User: The target is a putative antibiotic biosynthesis monooxygenase from Parachlamydiaceae, possibly one domain of it. The binder is a nanobody of 120 residues. Both chains are numbered sequentially, so the numbers don't follow an antibody scheme.
Target sequence: MLTVIAKITARQDQVLATKEVLENLVASTLKEEGCRSYELYESIEEKNVFIFHEEWESKELLDRHLASKHIADFVERSHELLAKPVEIDLLKKV
Starting nanobody: DVQLVESGGGLVQAGGSLGLSCAASGTSDDDNFMGWYRQAPGKQREMVATSLSDGRTIYADSAKGRFTISRDNAKNTVYLQMNSLKPEDTAVYYCNYLVLDRGTYLMIYWGQGTQVTVSS

Folding the sequences together gives this model.
């Protein structure tokens, strides 16, 4: 089991557009093999910040997700939507 | 500063073969994915094949059995051998490079594209 935290910082004028894109990403990702959990959160304090909390069965299945079309499409659009690149932490439960 | 240079596109008869290559420069030692996408006129860009730096490969269903991706890590070059080509394989083929830069920042880079045209 591999835990992923992804922080997404939208440009101030792109918050609603970013949220829609991220919600669509959830729908696509939940269909993938090895996706045990894929949850999207809005920051209470920073309205342009979103967090994914993800659980994957293995690093190999996470890598397949990262190579997927829907991730490539999202990263391509991120140049226009986000104030900075997506920040990812790969975690193991202690 | 990552740059991708594709080559090998062209015109080929149906049933023929064509090899594509993509050389990457400005890359890091971080784990990465190099692959091929294609976009036919009026269609969305779609994944064709992806090669990970550890040798694993991923193929779209449309490519399995006909296309082979390979990678030379020493040259930072990815190849796509396309066999049994069909007119529906006609598209602009793009190389891409996906990396978790410095272990944290998810970055994607694209090449300029190379045209593949399969005549009936």
């Amino acid at each position: 089991m591999l835990t992923v935290i992804a922080k997404i910082t939208a440009r101030q004028d792109q918050v609603l557009a970013t949220k829609e894109v991220l919600e669509n990403l959830v729908a696509s990702t939940l269909k993938e093999e090895g996706c045990r959990s894929y949850e999207l959160y809005e920051s209470i304090e920073e309205k342009n910040v979103f967090i994914f909390h993800e659980e994957w069965e293995s690093k190999e299945l996470l890598d397949r997700h990262l190579a997927s079309k829907h991730i490539a499409d999202f990263v391509e659009r991120s140049h226009e939507l986000l104030a900075k690149p997506v920040e990812i932490d790969l975690l193991k439960k202690v | 500063d990552v740059q991708l240079v594709e080559s090998g596109g062209g015109l080929v008869q149906a049933g023929g073969s064509l090899g594509l290559s993509c050389a990457a420069s400005g890359t890091s030692d971080d784990d990465n994915f190099m692959g091929w996408y294609r976009q036919a006129p009026g269609k969305q860009r779609e994944m064709v094949a992806t090669s990970l730096s550890d040798g694993r490969t991923i193929y779209a269903d449309s490519a399995k059995g006909r296309f082979t991706i390979s990678r030379d890590n020493a040259k930072n070059t990815v190849y796509l051998q396309m066999n049994s080509l069909k007119p529906e394989d006609t598209a602009v083929y793009y190389c891409n490079y996906l990396v978790l830069d410095r272990g944290t920042y998810l970055m994607i880079y694209w090449g300029q594209g190379t045209q593949v045209t399969v005549s009936s």
How does the starting design sit?

Reply: It is modelled across two neighbouring surfaces of the target. One is helical, running from Lys59 to Glu76, and the other is a strand with its leading loop, Pro85 to Leu90. The binder's Phe33, in CDR1, rests against the target's Asp63, Leu66 and Ala67. In CDR2, Thr50, Leu52 and Ile58 lie along the same helix, and Arg56 forms a salt bridge with Asp63. CDR3 covers the strand side: Thr104 and Leu106 make backbone-to-backbone hydrogen bonds with Ile88 and Val86, Tyr105 and Met107 cover Pro85, and Ile108 reaches Ala72 and Val75.

User: How far can these descriptions be trusted?

Reply: Every structure here is a model's prediction, and so is every verdict of up or down; nothing has been measured at the bench. Each trial is compared with the baseline, the best design so far.

User: Trial 1 is Phe33Gly + Ile58Tyr, one swap in CDR1 and one in CDR2. What happens?

Reply: Computed binding goes down sharply, so the baseline is unchanged. Phe33 covers Asp63, Leu66 and Ala67, while Ile58 lies against Arg64. With both replaced, the model no longer places either residue reliably. Glycine has no side chain to fill phenylalanine's space, which may contribute, but the trial can't separate the two swaps.

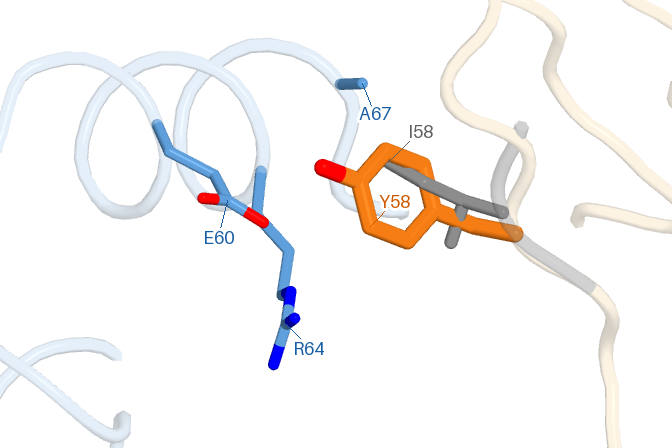
Close-up of Ile58Tyr, with the old side chain gray, the new one orange and the target's Glu60, Arg64 and Ala67 blue. Throughout, dashed lines are the polar contacts of just the one model drawn; the description keeps to bonds found in a majority of the models.

User: Trial 2 is Ser53Pro + Thr104Gly, in CDR2 and CDR3. Ser53 has no steady contact at the start. Does the pair matter?

Reply: Yes, computed binding goes up, and both swaps join the baseline. Pro53 now rests against Asp63. Gly104 gives up threonine's side-chain contact with Glu87 but keeps the backbone hydrogen bond with Ile88. Elsewhere, Asp31 gains a salt bridge with Lys59 and Leu52 reaches Arg64, while Arg56 loses its salt bridge with Asp63 and sits near the like-charged Arg64. Thr50 and Ile108 each lose an alanine contact. The new Asp31–Lys59 charge pair may help, though neither swap can be credited alone.

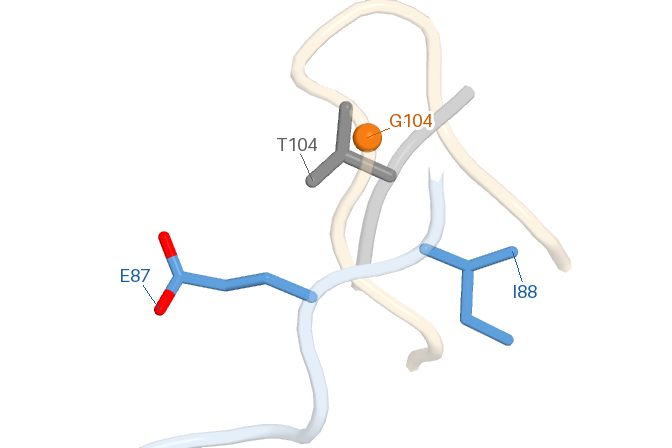
Close-up of Thr104Gly beside the target's Glu87 and Ile88.

User: Trial 3 is Ile108Arg, late in CDR3, where the isoleucine lies against Val75. What does a long, positive side chain do there?

Reply: Computed binding goes down, and Ile108 stays. The contacts don't explain it: Arg108 still lies along Val75 and adds a salt bridge with Glu76. On this baseline, a visible charge pair isn't enough to earn a better prediction.

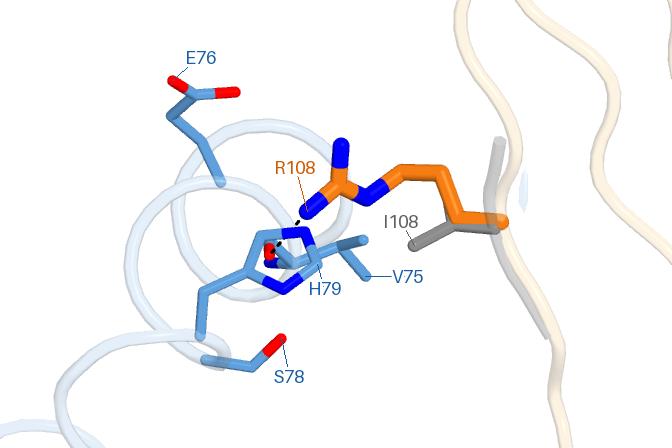
Close-up of Ile108Arg with the target's Val75, Glu76, Ser78 and His79.

User: Trial 4 is Asp31Leu. It exchanges the CDR1 acid that faces Lys59 for a greasy side chain of similar size. And the result?

Reply: Down again in computed binding, so Asp31 is retained. The salt bridge with Lys59 disappears, and Leu31 makes only slight contact with Lys59 and Asp63. The likely reason is charge: leucine can't pair with a lysine. Since this is a single swap, the change can be laid at position 31.

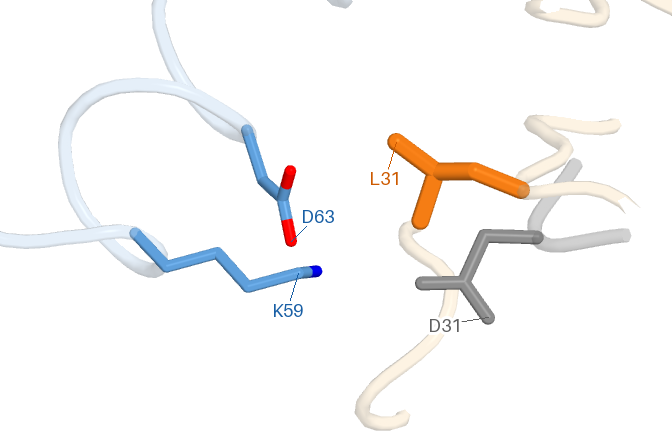
Close-up of Asp31Leu with the target's Lys59 and Asp63.

User: Trial 5 is Phe33Arg + Leu52Ile. Both residues face the helix. How does the pair fare?

Reply: Computed binding drops a long way, and neither swap is kept. Arg33 forms a salt bridge with Asp63 and still touches Leu66, but it loses Ala67 and comes close to Lys59, which is also positive. Leu52 had contacts with Arg64 and Ala67; Ile52 has one with Asp63 instead. Repulsion between Arg33 and Lys59 may be part of the cost, but the two swaps can't be told apart.

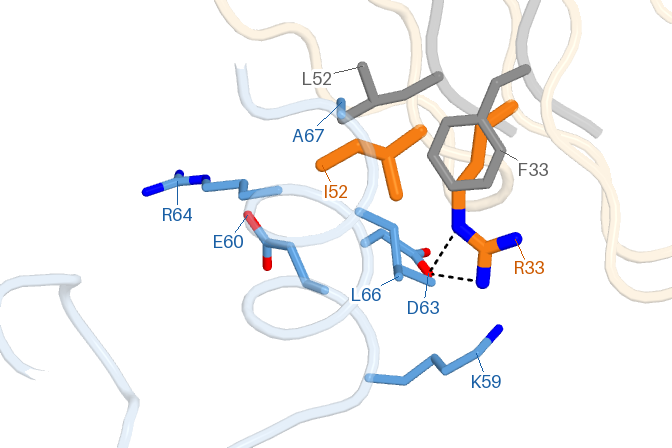
Close-up of Phe33Arg + Leu52Ile with the target's Lys59, Glu60, Asp63, Arg64, Leu66 and Ala67.

User: Trial 6 is Phe33Asn alone, putting a small polar side chain where the aromatic ring sits. Which way does it go?

Reply: Computed binding goes down, and Phe33 remains. Asn33 only grazes Asp63, Leu66 and Ala67, all three of which phenylalanine covers firmly. Thr50 picks up Ala67, without rescuing the result. Asparagine is probably too small and polar to replace that greasy contact on this baseline.

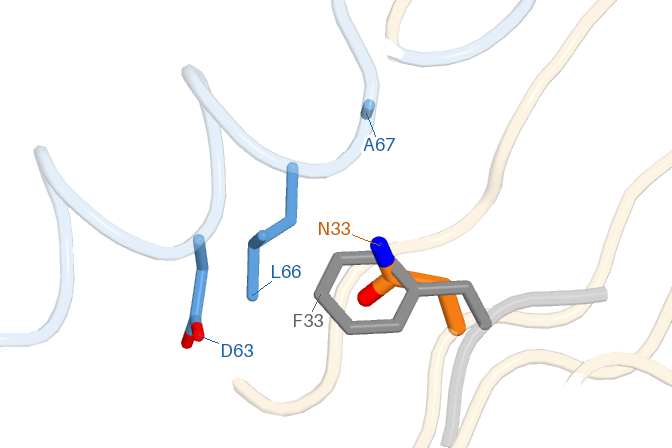
Close-up of Phe33Asn with the target's Asp63, Leu66 and Ala67.

User: Trial 7 is Leu100Ile, in CDR3. The two side chains are equally greasy and differ only in shape. Does the model distinguish them?

Reply: It does: computed binding goes up, and Ile100 enters the baseline. Yet the contact list gets shorter. Leu100 touches Ile88 and Leu90, while Ile100 keeps only Ile88, and Leu52 loses Arg64. The contacts therefore leave the gain unexplained, though as a single swap it does belong to position 100.

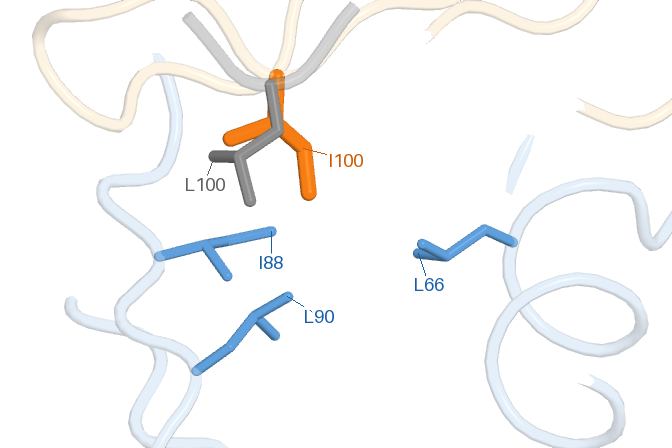
Close-up of Leu100Ile with the target's Leu66, Ile88 and Leu90.

User: Trial 8 is Phe33Tyr + Arg56Leu + Leu98Val + Leu106Asn, spread over all three CDRs. What comes of it?

Reply: A large fall in computed binding, so none of the four is carried forward. In the baseline, Phe33 and Leu98 share Leu66, Arg56 pairs with Glu60, and Leu106 lies against Val75 and Ile88 besides bonding through its backbone to Val86. None of the new residues is placed with confidence. Polar Asn106 seems a poor match for Val75 and Ile88, but that is only one candidate among four.

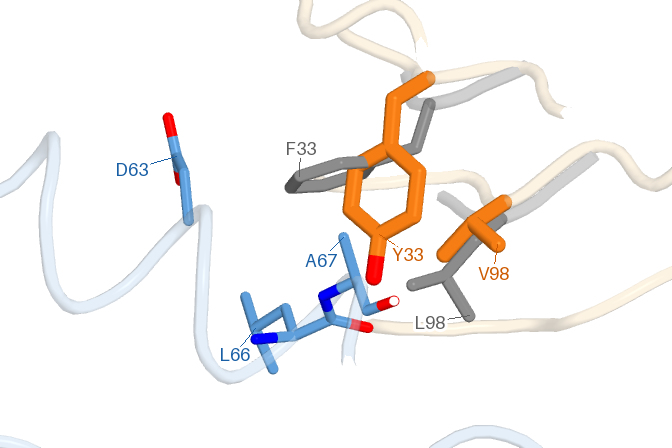
Close-up of Phe33Tyr and Leu98Val, laid onto the earlier design's pose, with the target's Asp63, Leu66 and Ala67.

User: Trial 9 is Phe33Leu, which removes the ring but keeps a greasy side chain. What does that show?

Reply: Computed binding is essentially unchanged, and the baseline keeps Phe33. Leu33 holds the same three partners, Asp63, Leu66 and Ala67. This suggests that greasy bulk matters more here than aromaticity.

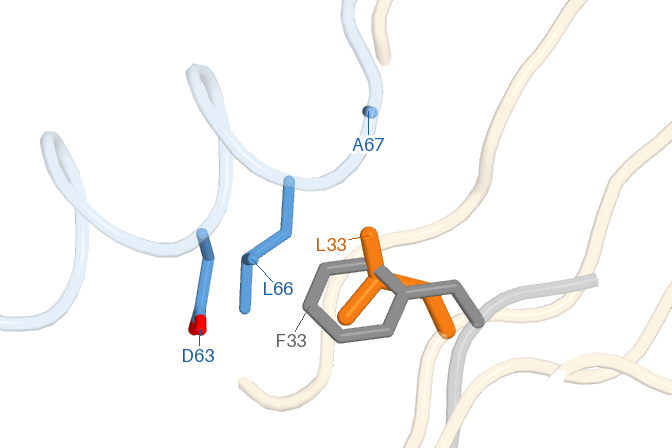
Close-up of Phe33Leu with the target's Asp63, Leu66 and Ala67.

User: Trial 10 is Pro53Thr + Arg56Tyr, both in CDR2. How do they do together?

Reply: Computed binding goes down, and Pro53 and Arg56 stay. Thr53 loses the contact with Asp63. Tyr56 gives up the salt bridge with Glu60 and lies against Arg64 instead. Around them, Ile58 moves from Arg64 to Ala67, Leu98 loses Leu66, and Asp31 comes near the like-charged Asp63. The lost contacts plausibly add up, but the trial doesn't say which swap costs more.

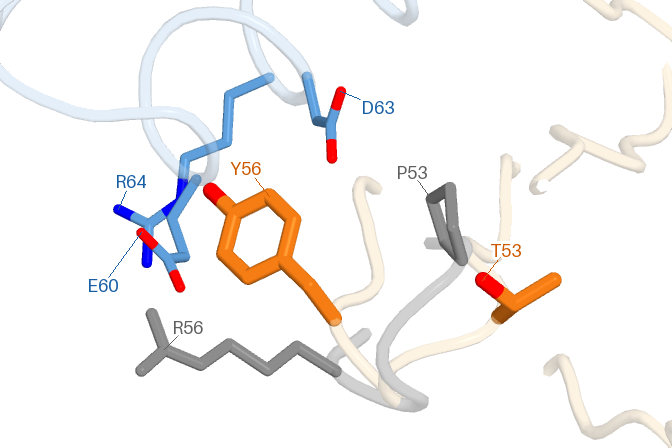
Close-up of Arg56Tyr + Pro53Thr with the target's Glu60, Asp63 and Arg64.

User: Trial 11 is Asp54Ser + Arg56Gly. It removes a negative and a positive charge from CDR2, near Glu60. What is the effect?

Reply: Computed binding goes up, and both swaps are carried forward. Asp54 sat close to Glu60, acid against acid; Ser54 makes a hydrogen bond to Glu60 instead. Gly56 gives up arginine's salt bridge and has only a trace of contact with Glu60, while Leu52 regains Arg64. Relief of the repulsion at position 54 may outweigh the lost salt bridge, though the swaps were tried only together.

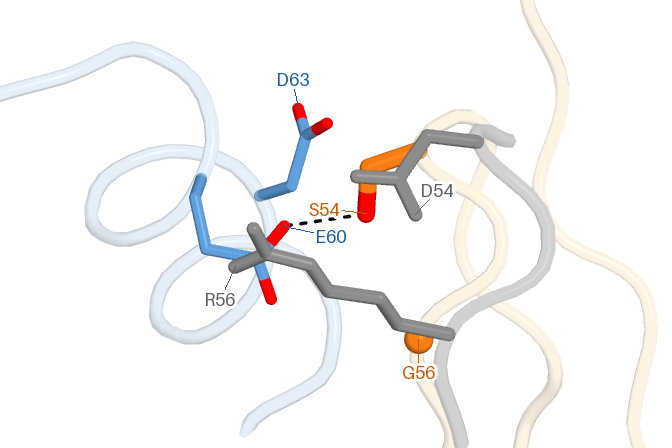
Close-up of Asp54Ser + Arg56Gly with the target's Glu60 and Asp63.

User: Trial 12 is Ser28Thr + Phe33Asn + Ile58Val + Ile108Arg. Asn33 and Arg108 have each been tried alone on earlier baselines. What do they do in this company?

Reply: This time computed binding goes up, and all four swaps enter the baseline. Asn33's side chain now hydrogen-bonds to the backbone of Asp63, in place of phenylalanine's broad contact. Val58 keeps Arg64, and Arg108 keeps Val75 while pairing with Glu76. Thr28, like Ser28, has no steady contact. Leu52 gains Asp63 and Ser54 lies against Glu60, but Arg45 loses its salt bridge with Glu76 and Asp31 nears Asp63. The new polar contacts may help in this setting; the trial can't say which swap matters, or why Asn33 and Arg108 fared differently before.

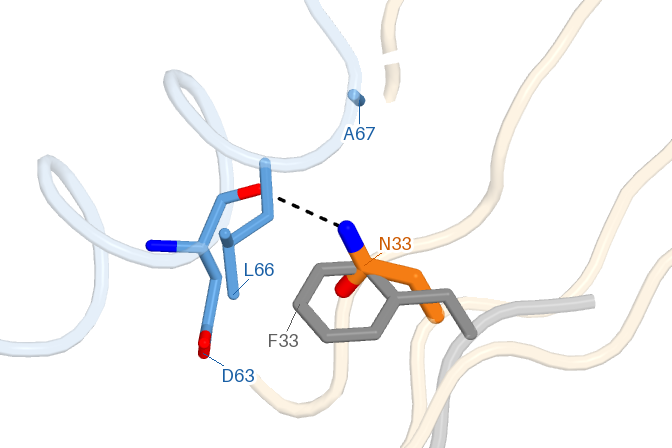
Close-up of Phe33Asn with the target's Asp63, Leu66 and Ala67.

User: Trial 13 is Asp31Pro + Pro53Tyr. Asp31 now has Lys59 as a partner and Asp63 as a like-charged neighbour. Does removing the acid pay?

Reply: No, computed binding falls steeply, and both swaps are dropped. Pro31 escapes the neighbouring acid but loses the salt bridge, keeping only faint contact with Lys59. Tyr53, though larger than proline, has a weaker hold on Asp63. The missing charge pair is a likely factor, in line with Asp31Leu, but Tyr53 may share the cost.

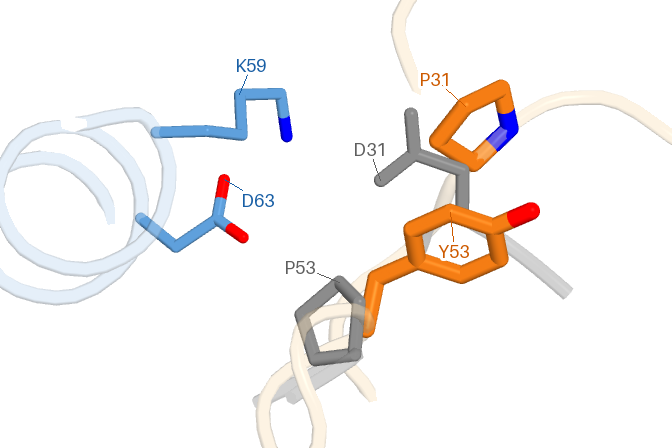
Close-up of Asp31Pro + Pro53Tyr with the target's Lys59 and Asp63.

User: Trial 14 is Asp31Asn + Thr50His + Leu52Asn + Tyr105Leu. What does the model make of it?

Reply: Computed binding falls heavily, leaving the baseline as it was. The residues replaced meet Lys59 (Asp31), Ala67 (Thr50), Asp63 and Arg64 (Leu52), and Pro85 and Glu87 (Tyr105). The model can't settle any of the replacements. Asn31 is close to aspartate in size but has no charge for Lys59, which may matter; the other three swaps remain equally open as causes.

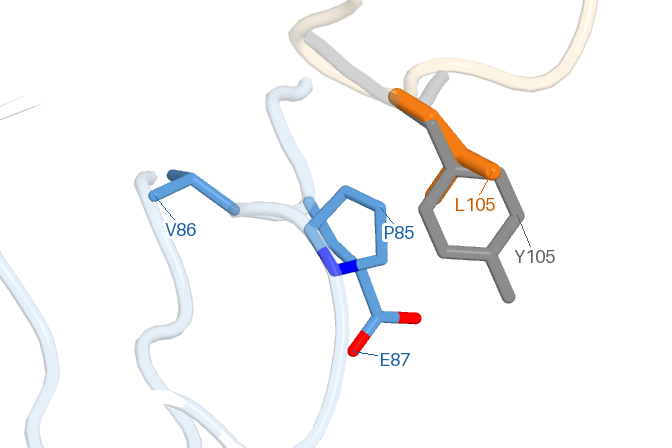
Close-up of Tyr105Leu with the target's Pro85, Val86 and Glu87.

User: Trial 15 is Asp31Ser + Leu52Glu + Val58Leu + Leu106Tyr. Where does that lead?

Reply: To another large drop in computed binding, and nothing is carried forward. Again, none of the four new residues has a dependable position, so there are no new contacts to read. Glu52 would bring a negative charge to a spot where Leu52 meets Asp63, a plausible source of repulsion. Its share of the fall can't be isolated.

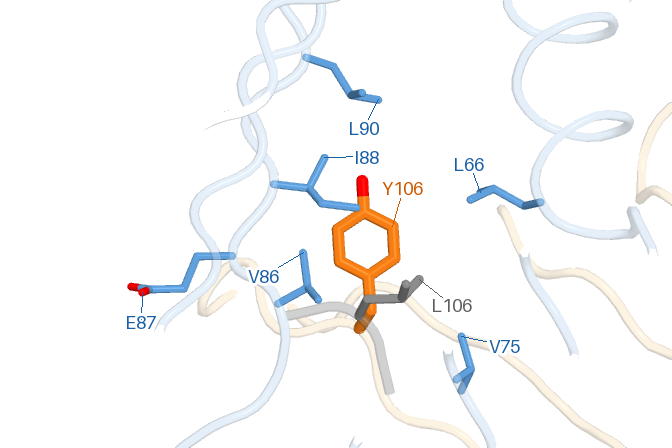
Close-up of Leu106Tyr, laid onto the earlier design's pose, with the target's Leu66, Val75, Val86, Glu87, Ile88 and Leu90.

User: Trial 16 is Gly104Ser + Leu106Glu, at the two CDR3 positions that bond through their backbones to the strand. Do those bonds survive, and does the design gain?

Reply: Computed binding goes down, even though both backbone hydrogen bonds survive, so Gly104 and Leu106 stay. Glu106 still touches Ile88. There are even additions: Arg45 pairs with Glu76, Ile100 reaches Leu66, and Arg108's side chain hydrogen-bonds to the backbone of Leu66. The contact list doesn't account for the loss. A charged Glu106 against greasy Ile88 is one possible cost.

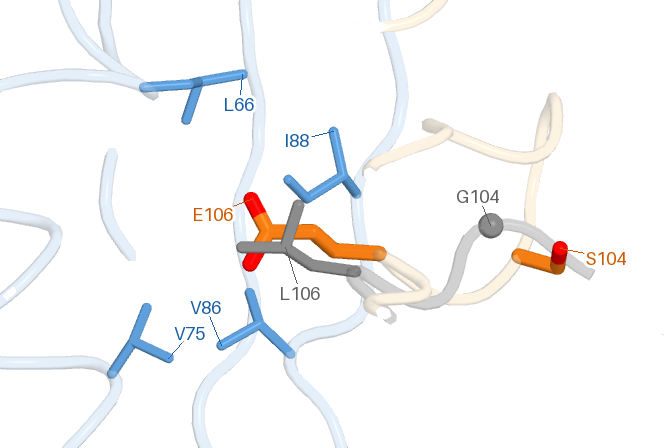
Close-up of Leu106Glu + Gly104Ser with the target's Leu66, Val75, Val86 and Ile88.

User: Trial 17 is Asp31Ile + Ser54Arg + Tyr105Asn + Leu106Ile. What is the outcome?

Reply: Computed binding goes down by a wide margin, and the baseline holds. Ile31 and Arg54 have no steady partner, so the contacts with Lys59 and Glu60 are gone. Asn105 only skims Pro85, Val86 and Glu87, whereas Ile106 keeps leucine's contacts. Asn32 and Arg108 gain hydrogen bonds, to Asp63 and to the backbone of Leu66, but Ile100 loses Leu90. Asn105 is smaller than tyrosine and lacks its ring, which may weaken the hold on Pro85; the four swaps can't be ranked.

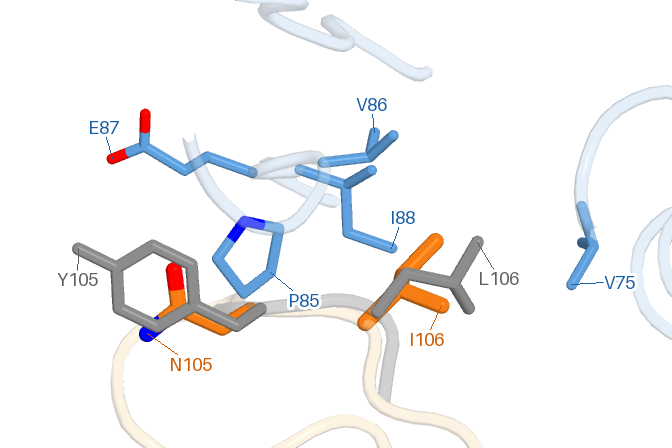
Close-up of Leu106Ile + Tyr105Asn with the target's Val75, Pro85, Val86, Glu87 and Ile88.

User: Trial 18 is Leu52Ser + Pro53Leu, side by side in CDR2. How does the helix side respond?

Reply: Computed binding falls far below the baseline, and neither swap is kept. Ser52 still meets Asp63 but loses Arg64, and Leu53 finds no steady partner. Nearby, Ser54 loses Glu60 and Thr57 loses its backbone hydrogen bond to Arg64. Serine's smaller side chain probably covers less of the helix, though Leu53 could be as much to blame.

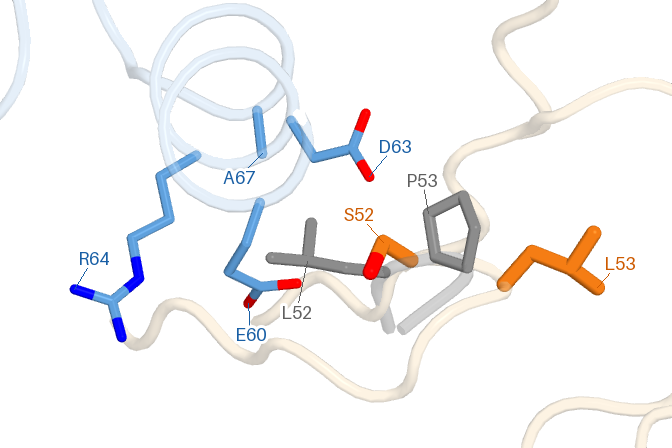
Close-up of Leu52Ser + Pro53Leu with the target's Glu60, Asp63, Arg64 and Ala67.

User: Which design stands as the overall best, and what does it carry?

Reply: The baseline set in trial 12. Its computed binding is far above the starting design's, and its interface is modelled with confidence. It carries Ser28Thr, Phe33Asn, Ser53Pro, Asp54Ser, Arg56Gly, Ile58Val, Leu100Ile, Thr104Gly and Ile108Arg.
Final design: DVQLVESGGGLVQAGGSLGLSCAASGTTDDDNNMGWYRQAPGKQREMVATSLPSGGTVYADSAKGRFTISRDNAKNTVYLQMNSLKPEDTAVYYCNYLVIDRGGYLMRYWGQGTQVTVSS

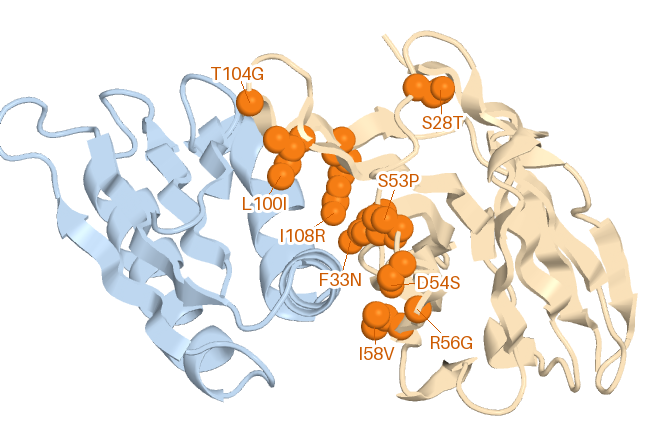
The whole final complex, target pale blue and binder pale orange, with the side chains that differ from the start as orange spheres.

User: So what does this target want from a binder?

Reply: The predictions favor an acid at position 31, facing Lys59. Leucine alone lowers computed binding there, and proline, asparagine, serine and isoleucine all appear in combinations that fall.

Along the helix, they favor leucine at 52 and proline at 53; every replacement tried at either position sits in a losing combination, so the individual costs are unknown. Near Glu60, Ser54 and Gly56 arrive together with a gain, which suggests avoiding an acid at 54. Val58 keeps the contact with Arg64.

Position 33 depends on its surroundings. Phenylalanine and leucine are interchangeable on one baseline, and asparagine loses alone but belongs to the winning combination of trial 12. Arg108 shows the same reversal, so a swap that fails once may merit another try after its neighbours change.

On the strand side, isoleucine at 100 is favored over leucine by a single-swap trial. Gly104 and Leu106 supply backbone hydrogen bonds to Ile88 and Val86, and Leu106 adds greasy contact with Ile88. Tyr105 covers Pro85 and Glu87. Replacements at 104, 105 and 106 all come in losing combinations, so keeping these residues is the cautious choice.

What to avoid, then, is losing the charge opposite Lys59, placing acids beside Glu60 or Asp63 without a compensating partner, and judging a swap by its contact count alone. Ile108Arg adds a salt bridge and loses; Leu100Ile gives up a contact and gains.